# An antibody Fv against a PadR family regulator

The target was a PadR family transcriptional regulator from Bacillota.

Target sequence: MHRSGRIIELSLLTLLRKDDGYGYKLANDLIMYNLIDKSVNIGVIYRALRNLENKGFINSYWEDNDNGPNKRIYRINEKGVIEINHMLELLKERRKHIDTIINLNSNLED

Starting Fv, with VH and VL each numbered sequentially: VH: QVQLVESGGGVVQPGRSLRLSCASSGFTFSNYGMHWVRQPPGKGLEWVAFIMDDGSLQYYSDSVKGRFTISRDNSKNTVYLQMNSLRAEDTALYYCARHYEYEDVTVGLDYWGQGTLVTVSS VL: EIVLTQSPSSLSASVQDRVTITCRASQVIDKQLAWFQQKPGKAPKLLIYAASSLQSGVPSRFRGSGSGTDFTLTISSLQPEDFATYYCQQNANFLATFGGGTKVDIK

All structures and effects on binding described here were inferred by computation, and none was observed experimentally.

## CDR-H2 and the other binding loops

The first mutant, VH p.Met52Val / VL p.Asp30Ala, was predicted to weaken binding relative to the starting design. VH Met52 had rested against target Tyr24 and Asn28, and VL Asp30 had formed a salt bridge with target Arg47. The mutant could not be placed reliably; shorter reach, lost charge or both may have been responsible.

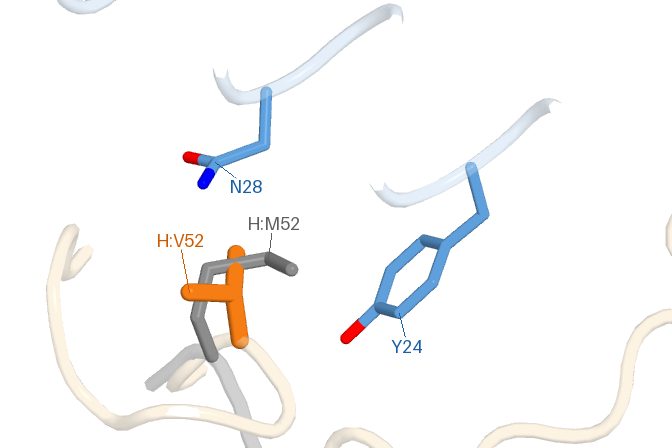
VH p.Met52Val near target Tyr24 and Asn28, with the old side chain gray, the new one orange and target residues blue. Dashes in these pictures mark polar contacts in a single prediction; the description keeps to bonds found in a majority of the models.

Computed binding also went down with VH p.Met52Ile / VH p.His99Ile. Both original side chains had touched target Tyr24, and branched isoleucines perhaps fitted its ring less well. The modelled arrangement was too uncertain to tell.

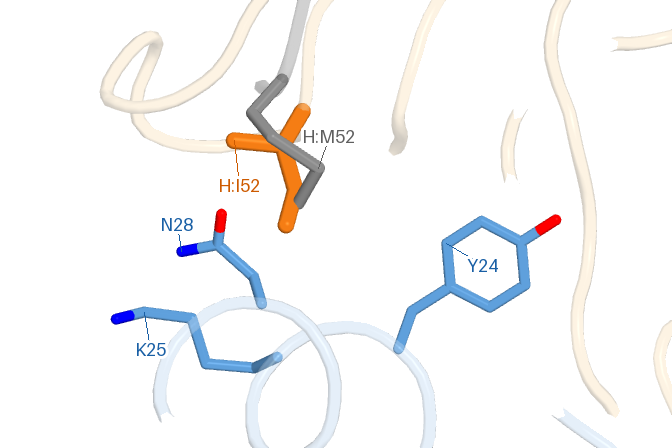
VH p.Met52Ile with target Tyr24, Lys25 and Asn28.

VL p.Ala92Asp gave lower predicted affinity. The backbone of this CDR-L3 alanine had hydrogen-bonded to that of target Ile42. No dependable complex emerged, but a carboxylate may be costly to bury where two backbones meet.

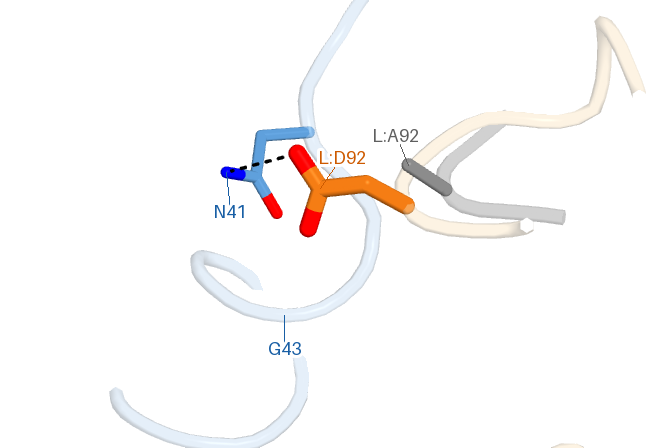
VL p.Ala92Asp beside target Asn41 and Gly43.

## CDR-H1 and CDR-H3

VH p.Thr28Asn was predicted to be tolerated, with little change in binding. Asparagine kept threonine's contact with target Asn67 but lost the hydrogen bond to its backbone, suggesting that this bond to a target loop contributed little. The swap was not retained.

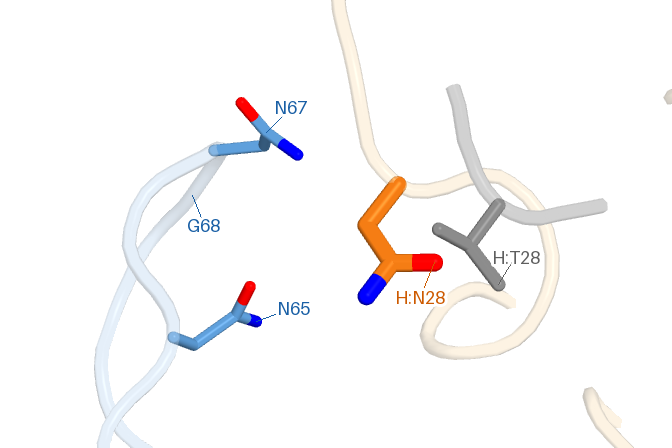
VH p.Thr28Asn with target Asn65, Asn67 and Gly68.

With VH p.Glu101Gln, computed binding stayed about level. Glutamine still lay against target Tyr24 but lacked glutamate's hydrogen bond to target Tyr46, and VH Asp104 lost its bond to target Tyr74. New contacts may have compensated: VH Tyr102 met target Trp62, and the VH Glu103 backbone bonded to target Tyr46. The starting design remained the running best.

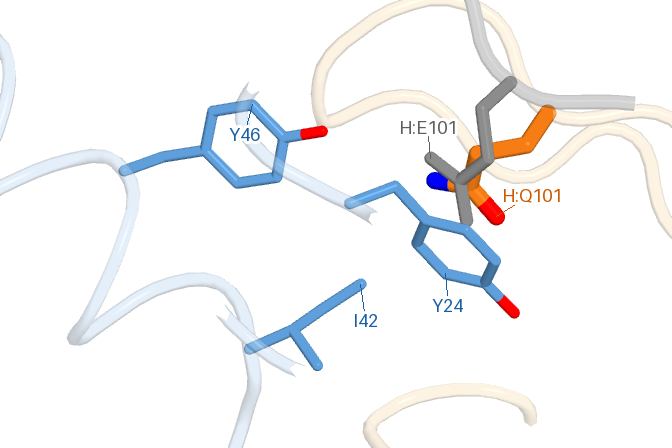
VH p.Glu101Gln among target Tyr24, Ile42 and Tyr46.

## CDR-H2 and CDR-L3

VH p.Met52Phe / VH p.Asp53Glu was predicted to strengthen binding and became the running best. VH Phe52 kept methionine's contacts with target Tyr24 and Asn28 and added Lys25 on the same helix. VH Glu53, one methylene longer than aspartate, preserved the hydrogen bond to target Tyr22 and gained a salt bridge with target Lys71, although VH Asp54 lost its bridge to target Lys25. Both the broad ring and the longer acid plausibly helped, but this mutant could not separate them.

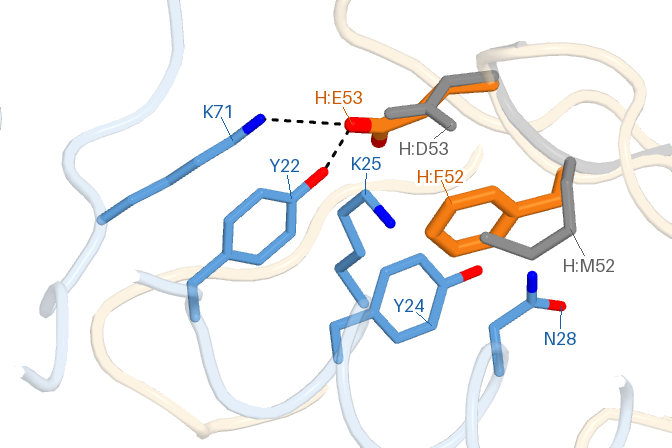
VH p.Met52Phe / VH p.Asp53Glu with target Tyr22, Tyr24, Lys25, Asn28 and Lys71.

Against this new background, VH p.Glu53Leu / VL p.Ala92His was predicted to be damaging. Leucine touched target Tyr24 but gave up the bonds to target Tyr22 and Lys71. Histidine kept the backbone bond to target Ile42 and added contact with target Asn41. The lost polar pairings offered a likely explanation, though histidine's bulk could also have mattered.

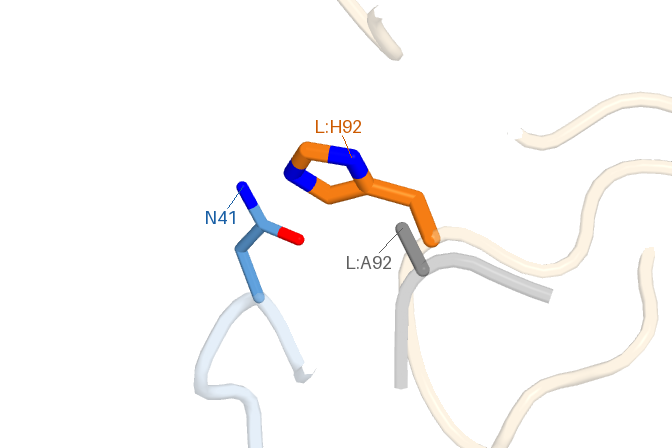
VL p.Ala92His next to target Asn41.

Predicted affinity was much lower for VH p.Phe52Ser / VH p.Thr106Leu, which had no well-defined binding position. Serine could hardly replace a ring spanning target Tyr24, Lys25 and Asn28. VH Thr106 had only grazed target Tyr46, but crowding by leucine could not be excluded.

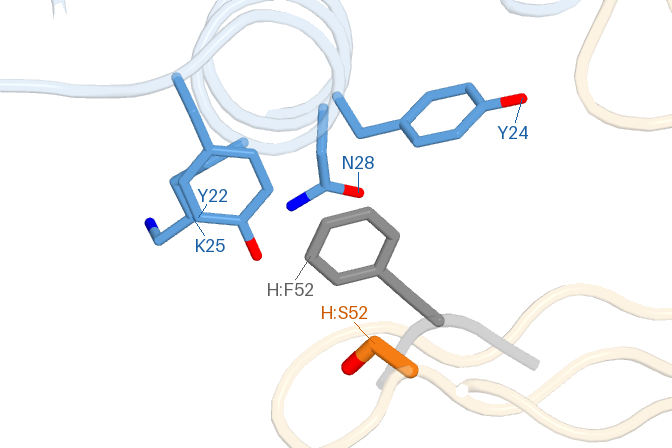
VH p.Phe52Ser facing target Tyr22, Tyr24, Lys25 and Asn28.

Computed binding went up with VL p.Asn93Ser, and this mutant became the running best. Asparagine had contacted target Ser39 and hydrogen-bonded to its backbone, whereas serine only brushed target Lys38, Ser39, Val40 and Ile42. The contacts did not explain the gain; a smaller side chain may simply have fitted this loop more easily.

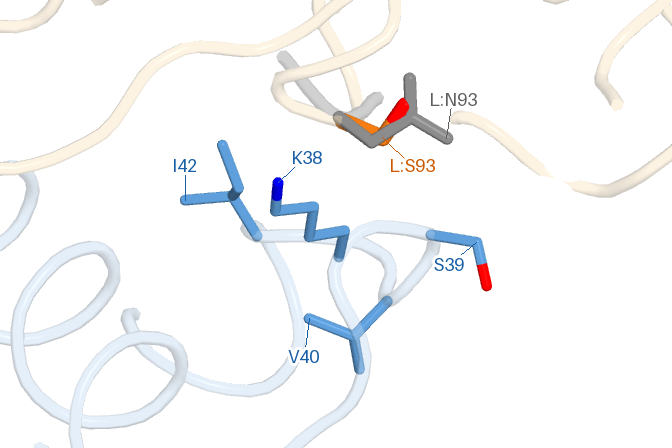
VL p.Asn93Ser alongside target Lys38, Ser39, Val40 and Ile42.

## Around target Tyr24

VH p.Asn31Asp / VH p.Phe50Gln was predicted to weaken binding greatly. VH Asp31 turned asparagine's glancing contacts into packing with target Pro69 and a bond from its own backbone to target Lys71. VH Gln50 replaced aromatic contact with target Tyr24 by a hydrogen bond, while VH His99 lost its bond to that tyrosine. The added polar contacts may have been poor compensation for the ring, but neither swap was tested alone.

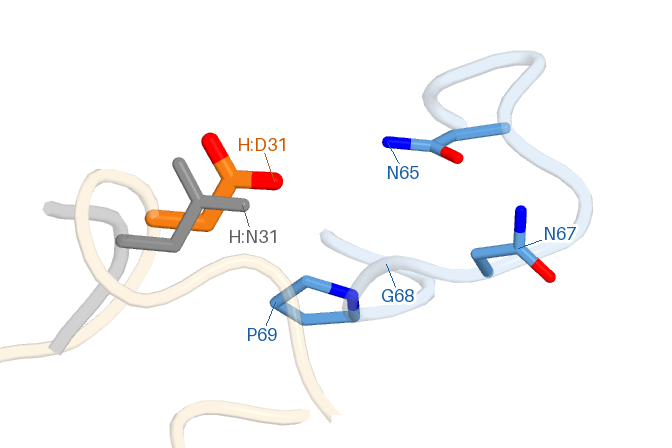
VH p.Asn31Asp with target Asn65, Asn67, Gly68 and Pro69.

For VL p.Phe94Ile, computed binding fell sharply. Phenylalanine had covered target Tyr24, Ala27, Asn28, Ile31 and Ile42, whereas isoleucine reached only Tyr24 and Asn28. VH Ser56 and Leu57 also lost contacts with that helix. Hydrophobicity alone was apparently insufficient for a site spread between two helices.

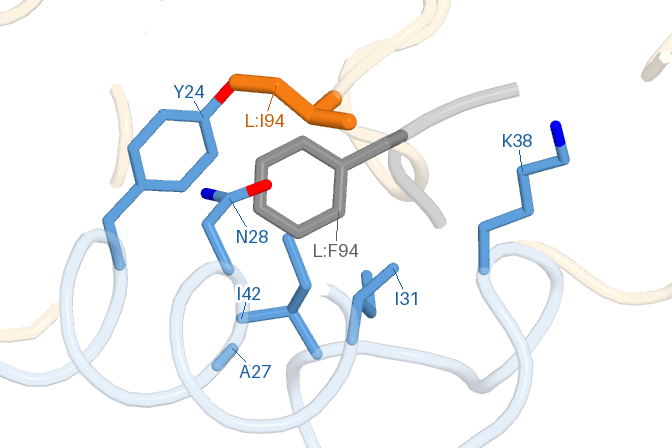
VL p.Phe94Ile with target Tyr24, Ala27, Asn28, Ile31, Lys38 and Ile42.

On its own, VH p.Glu53Leu lowered predicted affinity. Leucine again exchanged the hydrogen bond to target Tyr22 and the salt bridge with target Lys71 for contact with target Tyr24, and VH Tyr59 released target Asn28 and Ile31. This swap thus sufficed for a loss, consistent with a site suited to a long acid.

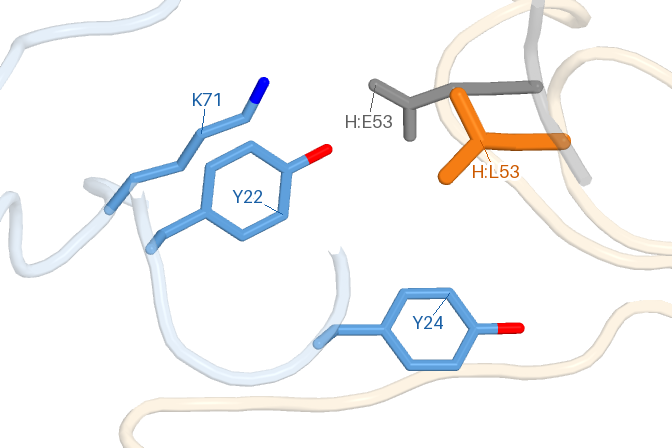
VH p.Glu53Leu near target Tyr22, Tyr24 and Lys71.

VH p.Phe52Ile was predicted to be severely damaging. Of the ring's target partners, isoleucine kept Asn28 and lost Tyr24 and Lys25. The salt bridge from VH Glu53 disappeared too, as did hydrogen bonds from VH Ser56 and His99. The ring therefore seemed to position its neighbours as well as cover the helix, in keeping with the earlier valine, isoleucine and serine mutants.

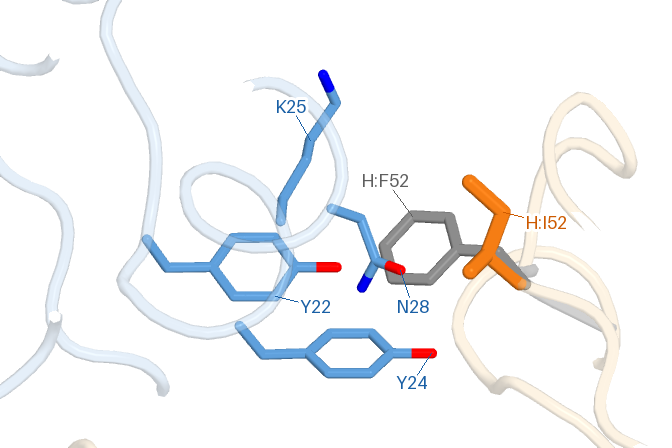
VH p.Phe52Ile with target Tyr22, Tyr24, Lys25 and Asn28.

Introduced into the current running best, VH p.Glu101Gln was predicted to be advantageous and was carried forward. As before, glutamine kept contact with target Tyr24 and lost the bond to target Tyr46, while VH Tyr102 met target Trp62 and the VH Glu103 backbone bonded to target Tyr46. This time VH Glu103 also bonded to the backbone of target Arg72. CDR-H3 may have settled better against the target's strands, although the contacts did not fully explain why the earlier result had been neutral.

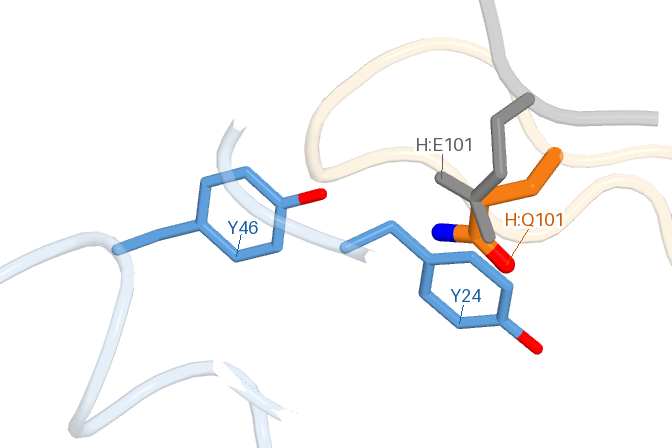
VH p.Glu101Gln with target Tyr24 and Tyr46.

## Aromatic side chains of VH and VL

Computed binding dropped steeply with VH p.Tyr32Ser / VH p.Tyr59Gln. VH Tyr32 had bonded to the backbone of target Asn67 and leaned on target Pro69, but serine made no lasting contact. VH Gln59 retained target Lys38 while losing tyrosine's hold on target Asn28 and Ile31. CDR-H3 also left target Trp62. Either missing ring, or both, could have driven the decline.

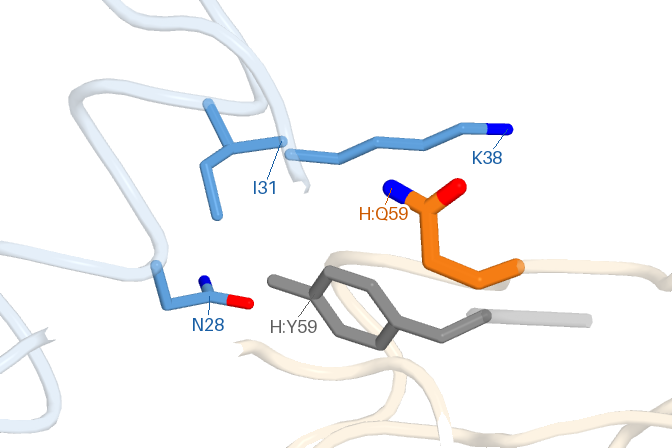
VH p.Tyr59Gln with target Asn28, Ile31 and Lys38.

VL p.Phe94Ile, now combined with VH Gln101, again gave far lower predicted affinity. Without the ring reaching from target Tyr24 to Ile42, the Fv could no longer be positioned with confidence. The change in CDR-H3 had evidently not relieved the dependence on this phenylalanine.

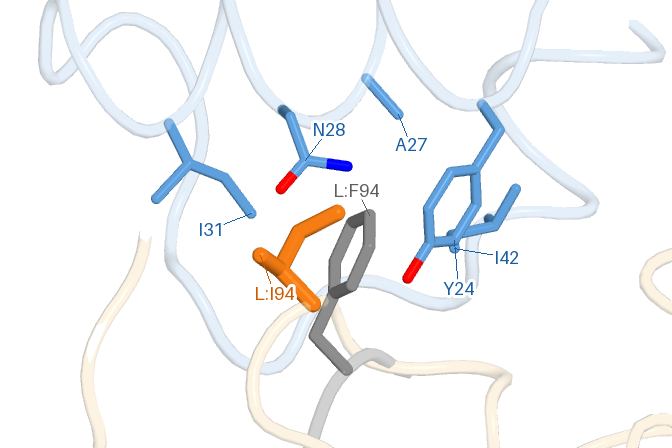
VL p.Phe94Ile facing target Tyr24, Ala27, Asn28, Ile31 and Ile42.

## The interface as a whole

The best design combined VH p.Met52Phe / VH p.Asp53Glu / VH p.Glu101Gln / VL p.Asn93Ser. Its interface was modelled confidently, and its predicted affinity was far higher than that of the starting Fv.

Final sequence: VH: QVQLVESGGGVVQPGRSLRLSCASSGFTFSNYGMHWVRQPPGKGLEWVAFIFEDGSLQYYSDSVKGRFTISRDNSKNTVYLQMNSLRAEDTALYYCARHYQYEDVTVGLDYWGQGTLVTVSS VL: EIVLTQSPSSLSASVQDRVTITCRASQVIDKQLAWFQQKPGKAPKLLIYAASSLQSGVPSRFRGSGSGTDFTLTISSLQPEDFATYYCQQNASFLATFGGGTKVDIK

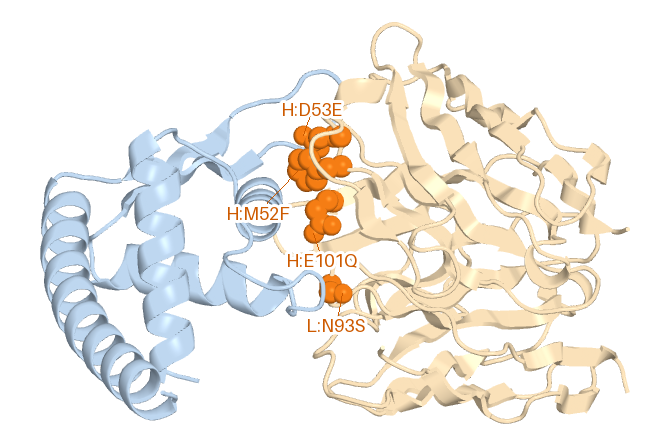
The final complex, with the target pale blue, the binder pale orange and side chains differing from the start as orange spheres.

Above all, the predictions favored aromatic coverage of the target helix bearing Tyr24, Asn28 and Ile31. Phenylalanines at VH 52 and VL 94 carried this contact, and isoleucine replaced neither. Beside them, target Tyr22 and Lys71 suited glutamate at VH 53 better than leucine. Small serine was preferred at VL 93, against the target loop around Ser39, and neutral glutamine at VH 101 once the other retained swaps were present.

On the weaker evidence of paired swaps, the predictions also favored keeping the rings at VH 32, 50 and 59, histidine at VH 99, and aspartate at VL 30 opposite target Arg47. They argued against aspartate at VL 92, against small or branched substitutes for the central rings, and against assuming that an extra hydrogen bond would improve a design.